Nanobody designs against a Pseudomonas HigA family antidote protein

The starting design was a nanobody that sat against helices and an N-terminal loop of its target, a HigA family addiction module antidote protein from Pseudomonas. All structures and binding effects described here came from computational prediction, not from laboratory tests.

Target sequence: MIKNGMPPIHPGEILRGEFLVPLQTDTIAFAERLGVPAATVEAVVNERAPVTPELASKLAAHFKTSEGFWLSLQATCDERVAAVAQQAAETKPACGLKQ

Starting nanobody sequence: QVQLQESGGGLVQAGGSLRLSCAASERLDDHYIIGWFRQGPGKEREFAAAIAWVLGSTYYADSVKGRFTISRDNDKNTVYLQMNSLKPDDTAVYYCAAQQFVYSRYRYRPEAYDYWGQGTQVTVSS

Structure prediction before any mutation:
């Protein structure tokens, strides 16, 4: 459900804006530490790909969060995309992958 | 559902200090941001400070940076706002609020917060 005209937030925005930027960590260096391809991290932080369960596990281990934190962020984004799509069967969708 | 209760408000002279407390009815986890908002006489409710439960990250309005410190006590399920060097312009009703971290971009907006305390009055005399 859209909250007071606030569009859904992709978990990539949270990863970039609340974790990587404050820690002054670029995506290439972060991907190396995580043991994943840089393109995987880049796609997520640019909101072009979801946080998968595999990535959530690695993020949780790296940042010492729960896996549920990342999975819940993704699930909420997916739920809001679905809600917007149902609403936009009368208009247009809002939360989606950026190209 | 989270219920929030503020305490610690009162009357203080300019230059003084107060510590506000916000007790949550349920154990808070990684999914929550707890914020403090304030509403002065004839003004709109404005952001003062917030703490994200994940990582313990803190955020401050420019008007309170360096004077206010937000902190938490996980064991007591409580958030604190230490207010130092208080000014008459800090006079307001202070509200504790909780939002889910998925709305963290909007942490400055009252509309992003789902649960609110009843408020505690802080009055700073000159």
């Amino acid at each position: 459900m859209i909250k007071n005209g606030m569009p859904p937030i992709h978990p990539g925005e949270i990863l970039r804006g609340e974790f990587l930027v404050p820690l002054q960590t670029d995506t290439i260096a972060f991907a190396e530490r995580l043991g994943v391809p840089a393109a995987t991290v880049e796609a997520v932080v640019n909101e072009r790909a979801p946080v998968t369960p595999e990535l959530a596990s690695k993020l949780a281990a790296h940042f010492k969060t729960s896996e549920g934190f990342w999975l819940s962020l993704q699930a909420t984004c997916d739920e809001r995309v679905a809600a917007v799509a149902q609403q936009a069967a009368e208009t247009k969708p809002a939360c989606g992958l950026k190209q | 559902q989270v219920q929030l209760q503020e305490s610690g408000g009162g009357l203080v002279q300019a230059g003084g200090s107060l510590r506000l407390s916000c007790a949550a009815s349920e154990r808070l986890d990684d999914h929550y941001i707890i914020g403090w908002f304030r509403q002065g006489p004839g003004k709109e409710r404005e952001f003062a400070a917030a703490i994200a439960w994940v990582l313990g990250s803190t955020y401050y309005a420019d008007s309170v940076k360096g004077r206010f410190t937000i902190s938490r006590d996980n064991d007591k399920n409580t958030v604190y706002l230490q207010m130092n060097s208080l000014k008459p312009d800090d006079t307001a009703v202070y509200y504790c609020a909780a939002q889910q971290f998925v709305y963290s971009r909007y942490r400055y907006r009252p509309e992003a917060y789902d649960y609110w305390g009843q408020g505690t009055q802080v009055t700073v005399s000159s």

Numbering runs sequentially along each chain rather than following an antibody scheme. In the binder's first two binding loops, CDR1 and CDR2, Asp30, His31, Val54 and Leu55 covered the area around target Phe19 and Phe69. The third loop, CDR3, stretched from target Leu73 and Thr76, past Glu13 and Glu18, to Lys3 and Met6. Every edit was made in the binder and compared with the working design, the best found up to that point.

With the starting design as the baseline, Val102 to Phe together with Arg109 to Val kept predicted affinity about the same. The new ring exchanged valine's contacts with target Leu73 and Thr76 for Ile14, Glu18 and Phe69, while binder Phe101 lost Phe69. Arg109 had only grazed target Met6, and valine there made no lasting contact. Gains and losses may have cancelled, and neither edit was kept.

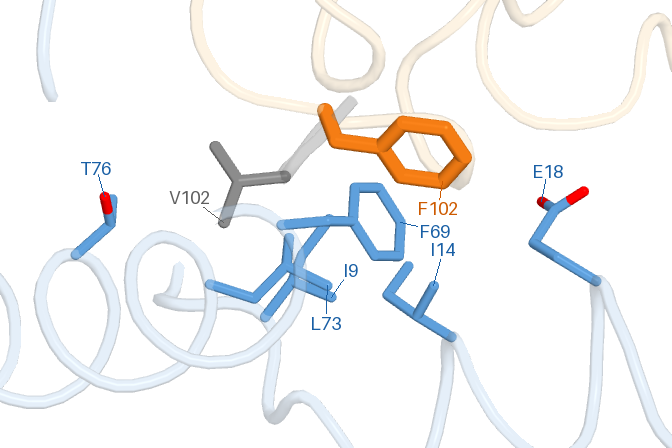
Val102 to Phe near target Ile14, Glu18 and Phe69, with the old side chain gray, the new one orange and target residues blue. Each close-up shows one of several predicted models, with close polar atoms joined by dashes; only those that persist from model to model count as bonds in the text.

Ser104 to Asp was expected to lower affinity. Serine had hydrogen-bonded to target Glu18, and the variant could not be placed reliably on the target. Putting one carboxylate beside another probably turned an attraction into a repulsion.

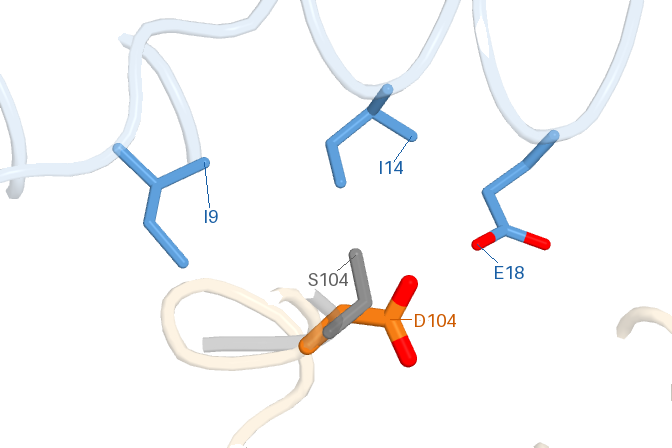
Ser104 to Asp near target Ile14 and Glu18.

The predicted effect of Asp30 to Val with Tyr103 to Asp was to weaken binding. Asp30 had hydrogen-bonded to the backbone of target Ser66 and touched Phe69, while Tyr103 had rested against Lys3. Valine's side chain cannot make that bond, but with no dependable model of the complex, the two edits could not be separated.

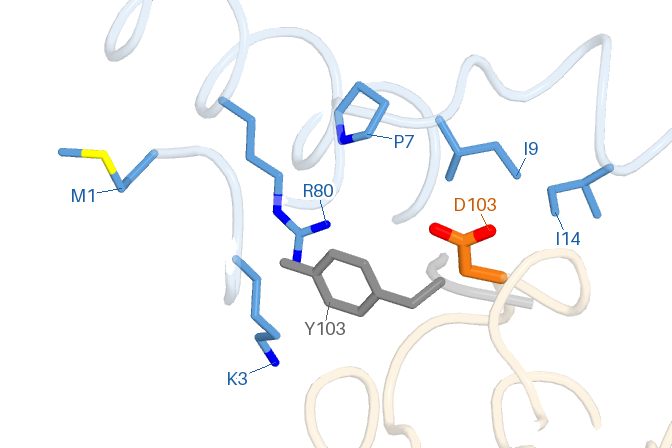
Tyr103 to Asp near target Lys3, Ile9 and Arg80.

A design carrying Tyr106 to Met and Tyr113 to Gln was predicted to bind less strongly than the working design. Tyr106 had lain against target Met6 and Ile9, whereas Tyr113 had no consistent partner on the target. The variant's placement was uncertain, and losing either ring could have been responsible.

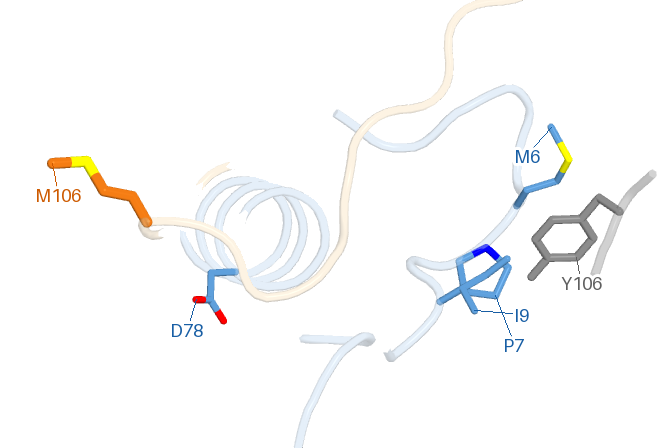
Tyr106 to Met near target Met6, Pro7 and Ile9, with the variant laid onto the earlier design's pose.

Against the same baseline, Val54 to Thr with Tyr103 to Trp left predicted affinity roughly level. Tryptophan extended the contact with target Lys3 to Met6 and Ile9. The more polar threonine held on to target Phe19 but lost Thr65 and Phe69, and binder Glu111 lost its backbone hydrogen bond to target Asn4. The apparent trade was not carried forward.

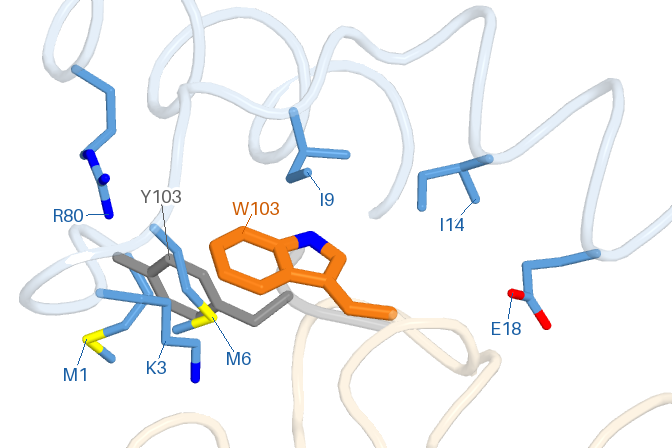
Tyr103 to Trp near target Lys3, Met6 and Ile9.

His31 to Leu with Val102 to Phe was expected to raise affinity, and this became the working design. Histidine had touched target Phe69 and hydrogen-bonded to Ser72; leucine instead lay along Ser72, Leu73 and Thr76. Phe102 left Thr76, kept Leu73 and reached Ile14 and Phe69, the latter given up by binder Phe101. Leucine thus covered the surface that Val102 had occupied, suggesting that the two nonpolar side chains complemented each other, although neither edit was tried alone.

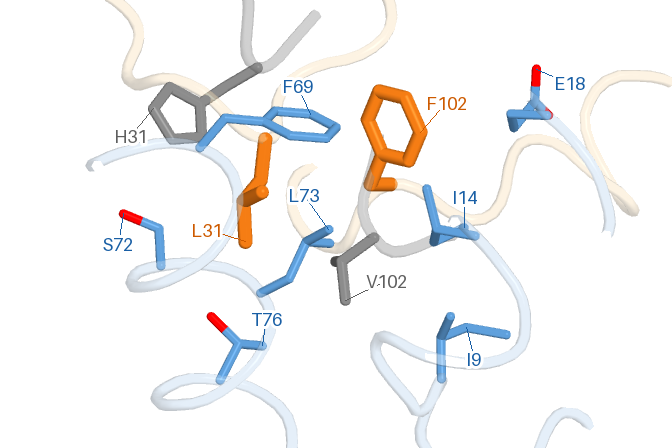
His31 to Leu and Val102 to Phe near target Ile14, Phe69, Ser72, Leu73 and Thr76.

The computed effect of Leu31 to Pro with Phe101 to Tyr was weaker binding. The binder shifted on the target: position 31 moved from Ser72, Leu73 and Thr76 to Thr65 and Phe69, and position 101 from Arg80 to Leu73. Binder Phe102 lost target Leu73, and Tyr103 lost Lys3 and Met6. New contacts with target Ile14, Glu18 and Phe19 apparently did not compensate, and either edit could have caused the shift.

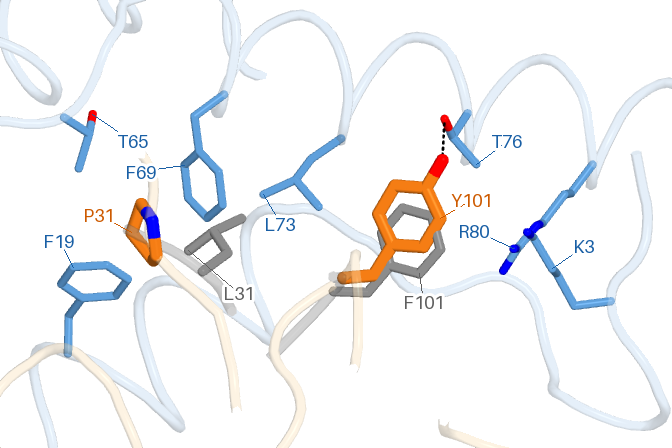
Leu31 to Pro and Phe101 to Tyr near target Thr65, Phe69, Leu73 and Arg80, with the old binder laid onto the new pose.

The Glu111 to Phe variant was modelled as binding less strongly than the working design. Phenylalanine preserved the packing and backbone hydrogen bond with target Asn4 and added Met6, but binder Tyr103 lost target Lys3. The added nonpolar contact may not have offset that loss or the removal of an acid near the lysine.

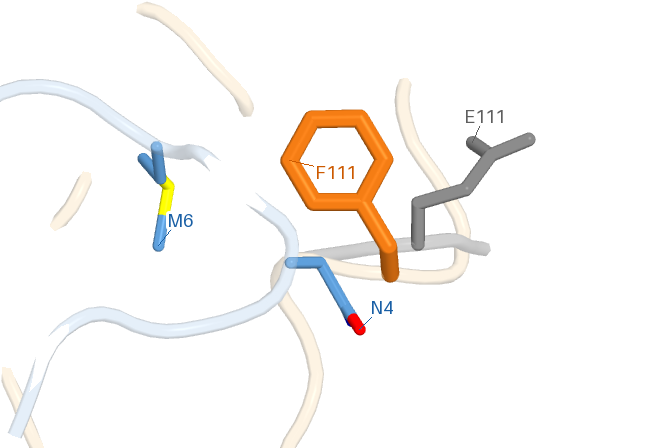
Glu111 to Phe near target Asn4 and Met6.

Relative to the working design, Tyr103 to Glu raised predicted affinity greatly and was carried forward. Tyrosine had by then been touching target Lys3, Met6 and Ile9 and hydrogen-bonding to Arg80 and the backbone of Met6 and Pro7. Glutamate retained Ile9 and formed salt bridges with both Lys3 and Arg80, so a negative charge able to reach both probably suited the site better than a neutral ring. Nearby, binder Tyr106 gained a hydrogen bond to the backbone of target Pro7, and Arg109 settled against Met6.

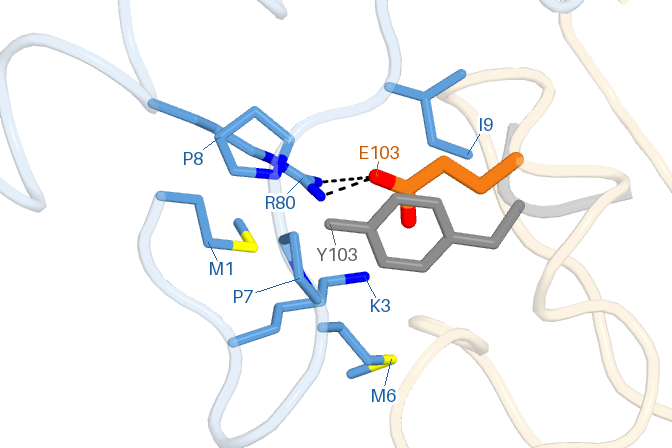
Tyr103 to Glu near target Lys3, Ile9 and Arg80.

Leu55 to Ala was expected to lower affinity sharply. Leucine had covered target Phe19 and Phe69, and the variant had no well-defined position on the target. A methyl group was probably too small to fill the space against those rings.

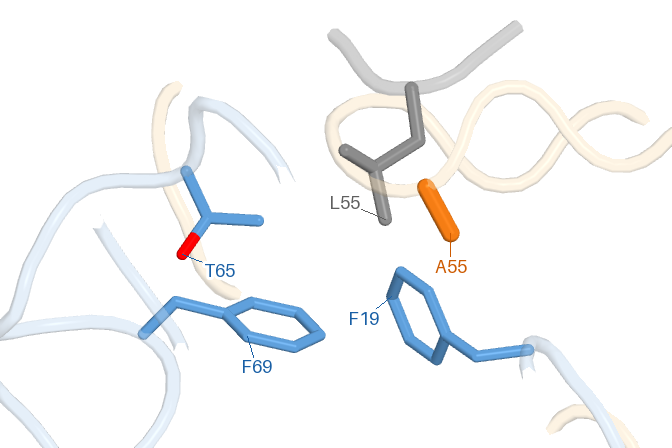
Leu55 to Ala near target Phe19 and Phe69.

What Tyr106 to Leu did to predicted binding was weaken it greatly. Leucine kept the contact with target Met6 but lost Ile9 and the hydrogen bond to the Pro7 backbone, which binder Arg105 took up. Binder Phe102 also lost target Glu18, and Arg109 lost Met6. A nonpolar side chain alone seemed insufficient here.

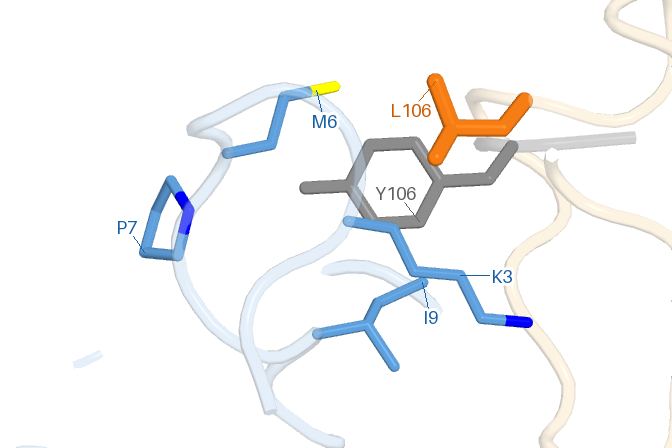
Tyr106 to Leu near target Met6, Pro7 and Ile9.

The Tyr113 to Trp variant was predicted to bind far less strongly than the working design. Tyrosine had made no persistent target contact, and tryptophan only brushed target Lys3. The contacts did not explain the loss, although this position may help shape CDR3.

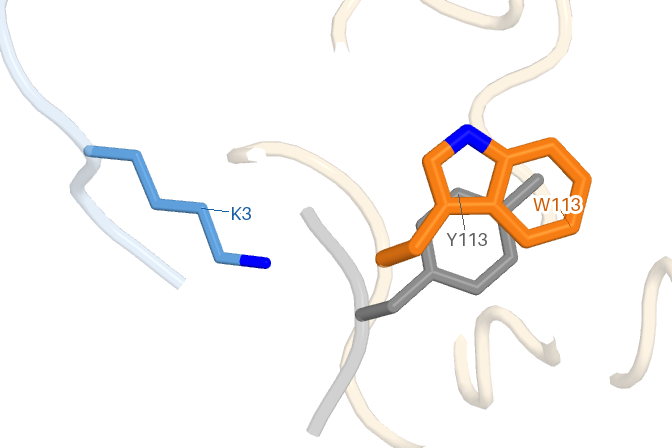
Tyr113 to Trp near target Lys3.

Compared with the working design, Tyr106 to Phe lowered predicted affinity substantially. Although only the hydroxyl was removed, phenylalanine behaved like leucine, keeping target Met6 while losing Ile9 and the bond to Pro7. The neighbouring contacts changed in the same way, and binder Asp30 switched its backbone partner from target Ser66 to Phe69. The hydroxyl probably anchored the ring, which would also fit the methionine and leucine results.

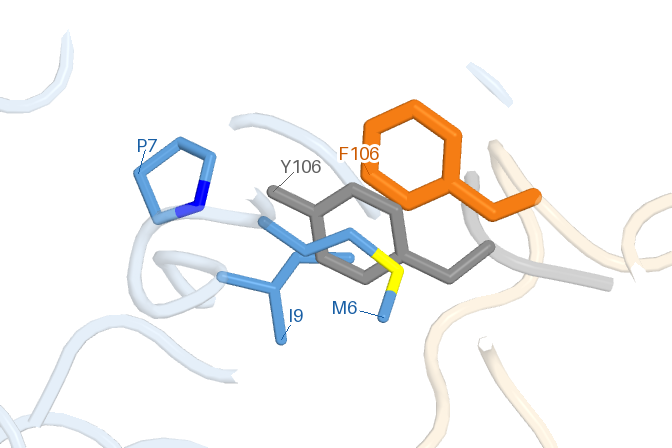
Tyr106 to Phe near target Met6, Pro7 and Ile9.

Asp30 to Tyr was expected to reduce affinity severely. Aspartate had hydrogen-bonded to both the backbone and side chain of target Ser66 while touching Phe69, and no reliable arrangement emerged with tyrosine. Together with the earlier design containing valine here, this suggested a need for a compact hydrogen-bond acceptor.

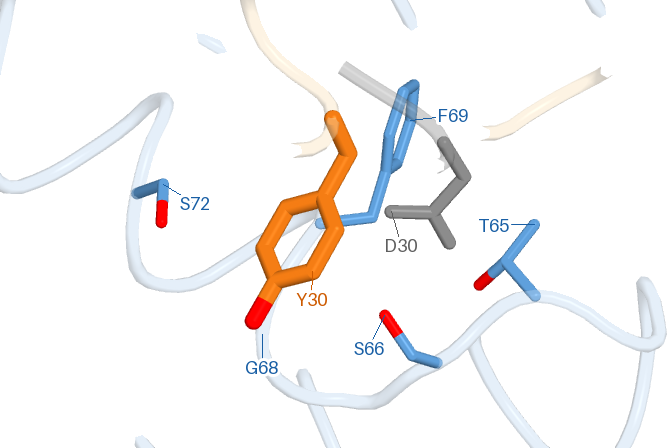
Asp30 to Tyr near target Ser66 and Phe69.

The modelled effect of Arg109 to Ser was to weaken binding greatly. Arginine had rested against target Met6, which serine scarcely reached, and binder Asp30 lost its bond to the backbone of target Ser66. Valine had been tolerated here in an earlier pair of edits, when arginine was only grazing Met6, so the long side chain may have mattered only once that contact had formed.

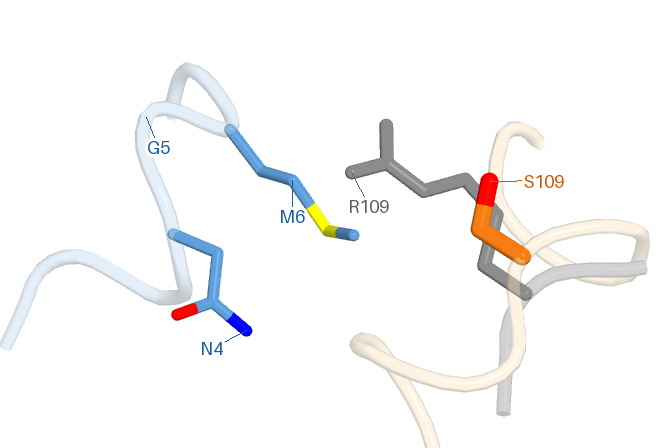
Arg109 to Ser near target Gly5 and Met6.

A design with Leu55 to Val and Glu103 to Trp was computed to bind far less strongly than the working design. Its position on the target was unresolved. The edits shortened the side chain facing target Phe19 and Phe69 and removed the charge pairing with Lys3 and Arg80. Tryptophan had earlier been tolerated in a pair of edits, but there it had replaced tyrosine, with no salt bridges to lose. Either edit could have contributed.

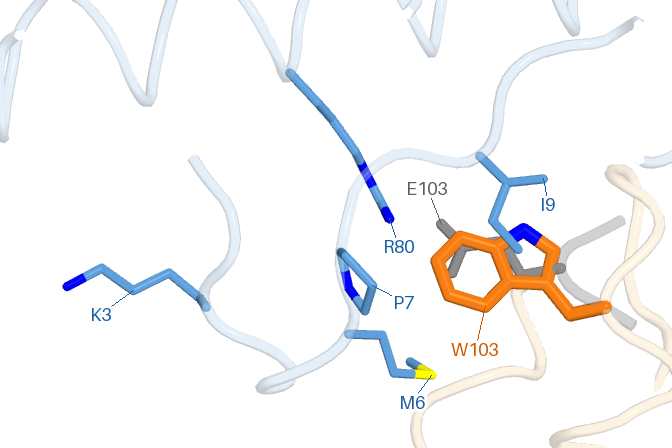
Glu103 to Trp near target Lys3, Ile9 and Arg80.

With the working design as the baseline, Asp114 to Glu raised predicted affinity and was adopted. Both acids formed a salt bridge with target Lys3, and the only added contact was a distant one, between binder Val54 and target Phe19. The extra methylene may have eased the geometry of the bridge, but the contacts did not establish this.

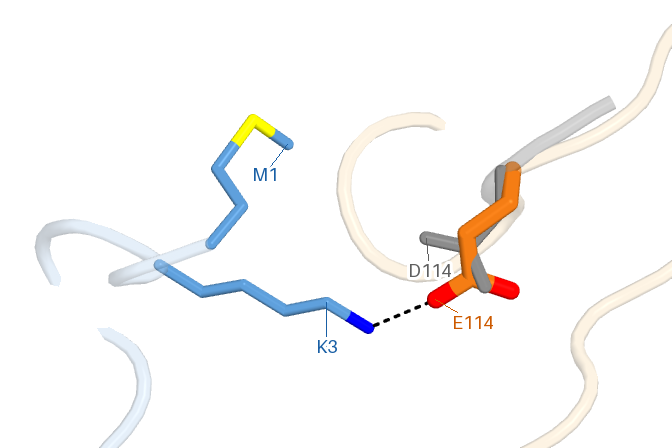
Asp114 to Glu near target Met1 and Lys3.

Glu103 to Ser was expected to lower affinity greatly. Serine stayed against target Ile9 and hydrogen-bonded to Glu13, but both salt bridges, to Lys3 and Arg80, disappeared. Binder Asp30, Leu31 and Phe102 also lost contacts with target Ser66, Ser72 and Phe69, respectively. Gains around target Glu13, Gly17 and Glu18 apparently fell short, supporting the importance of glutamate's charge and reach.

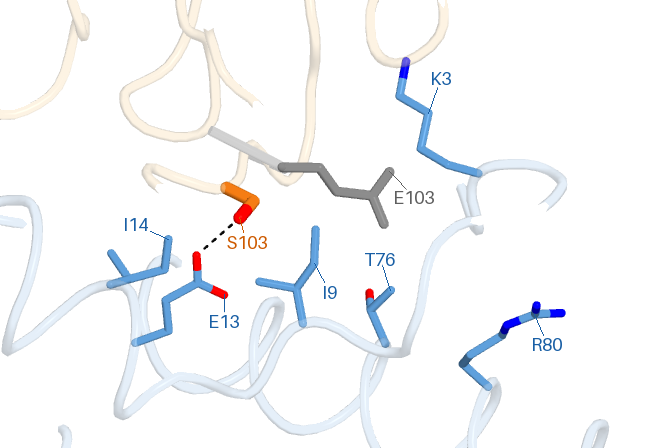
Glu103 to Ser near target Lys3, Ile9, Glu13 and Arg80.

The predicted effect of Phe101 to Tyr, this time alone, was to weaken binding greatly. Tyrosine kept the contact with target Thr76 and added Arg80. However, binder Val54 lost target Phe19 and Thr65, and Asp30 lost its bond to the Ser66 backbone, although Leu55 gained Phe69 and Tyr59 gained packing against Glu18. The hydroxyl may have nudged the binder out of its preferred fit, consistent with the shift in the earlier design containing Tyr101.

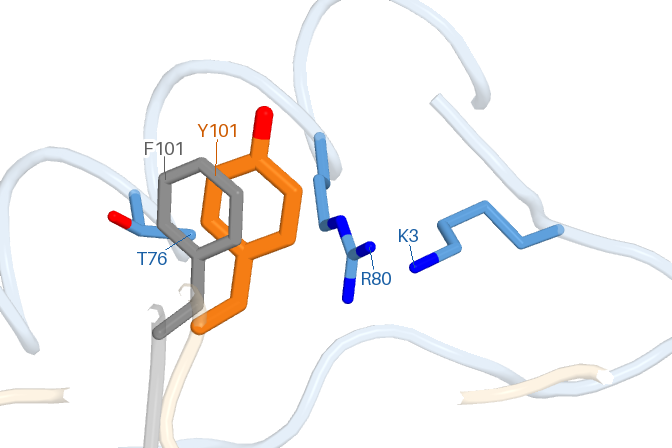
Phe101 to Tyr near target Thr76 and Arg80.

The best design overall carried His31 to Leu, Val102 to Phe, Tyr103 to Glu and Asp114 to Glu. It was predicted to bind far more strongly than the starting design, and its interface was modelled with confidence.

Final nanobody sequence: QVQLQESGGGLVQAGGSLRLSCAASERLDDLYIIGWFRQGPGKEREFAAAIAWVLGSTYYADSVKGRFTISRDNDKNTVYLQMNSLKPDDTAVYYCAAQQFFESRYRYRPEAYEYWGQGTQVTVSS

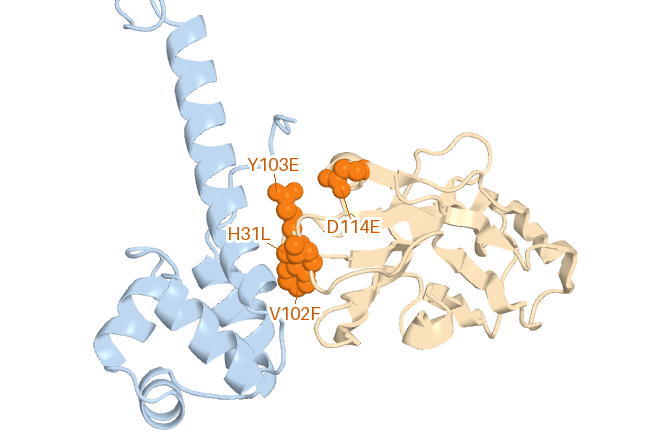
The whole final complex, with the target pale blue, the binder pale orange and side chains that differ from the start as orange spheres.

The predictions favored acidic side chains facing the target's basic residues: glutamate at binder position 103, spanning Lys3 and Arg80, and glutamate over aspartate at 114, beside Lys3. They favored nonpolar cover for target Ile14, Phe19, Phe69, Leu73 and Thr76, supplied by the Leu31 and Phe102 pair together with Val54, Leu55 and Phe101. The preferred polar contacts were binder Asp30 with target Ser66, Ser104 with Glu18, and the Tyr106 hydroxyl with the Pro7 backbone, while binder Arg109 lay against target Met6 and the unedited Arg105 paired with target Glu13. The edits to avoid, by these predictions, were those that placed an acid at binder position 104, shrank Leu55 or the engaged Arg109, removed the Glu103 charge or Tyr106 hydroxyl, added a hydroxyl at 101, or introduced bulkier aromatic side chains at 30, 111 or 113.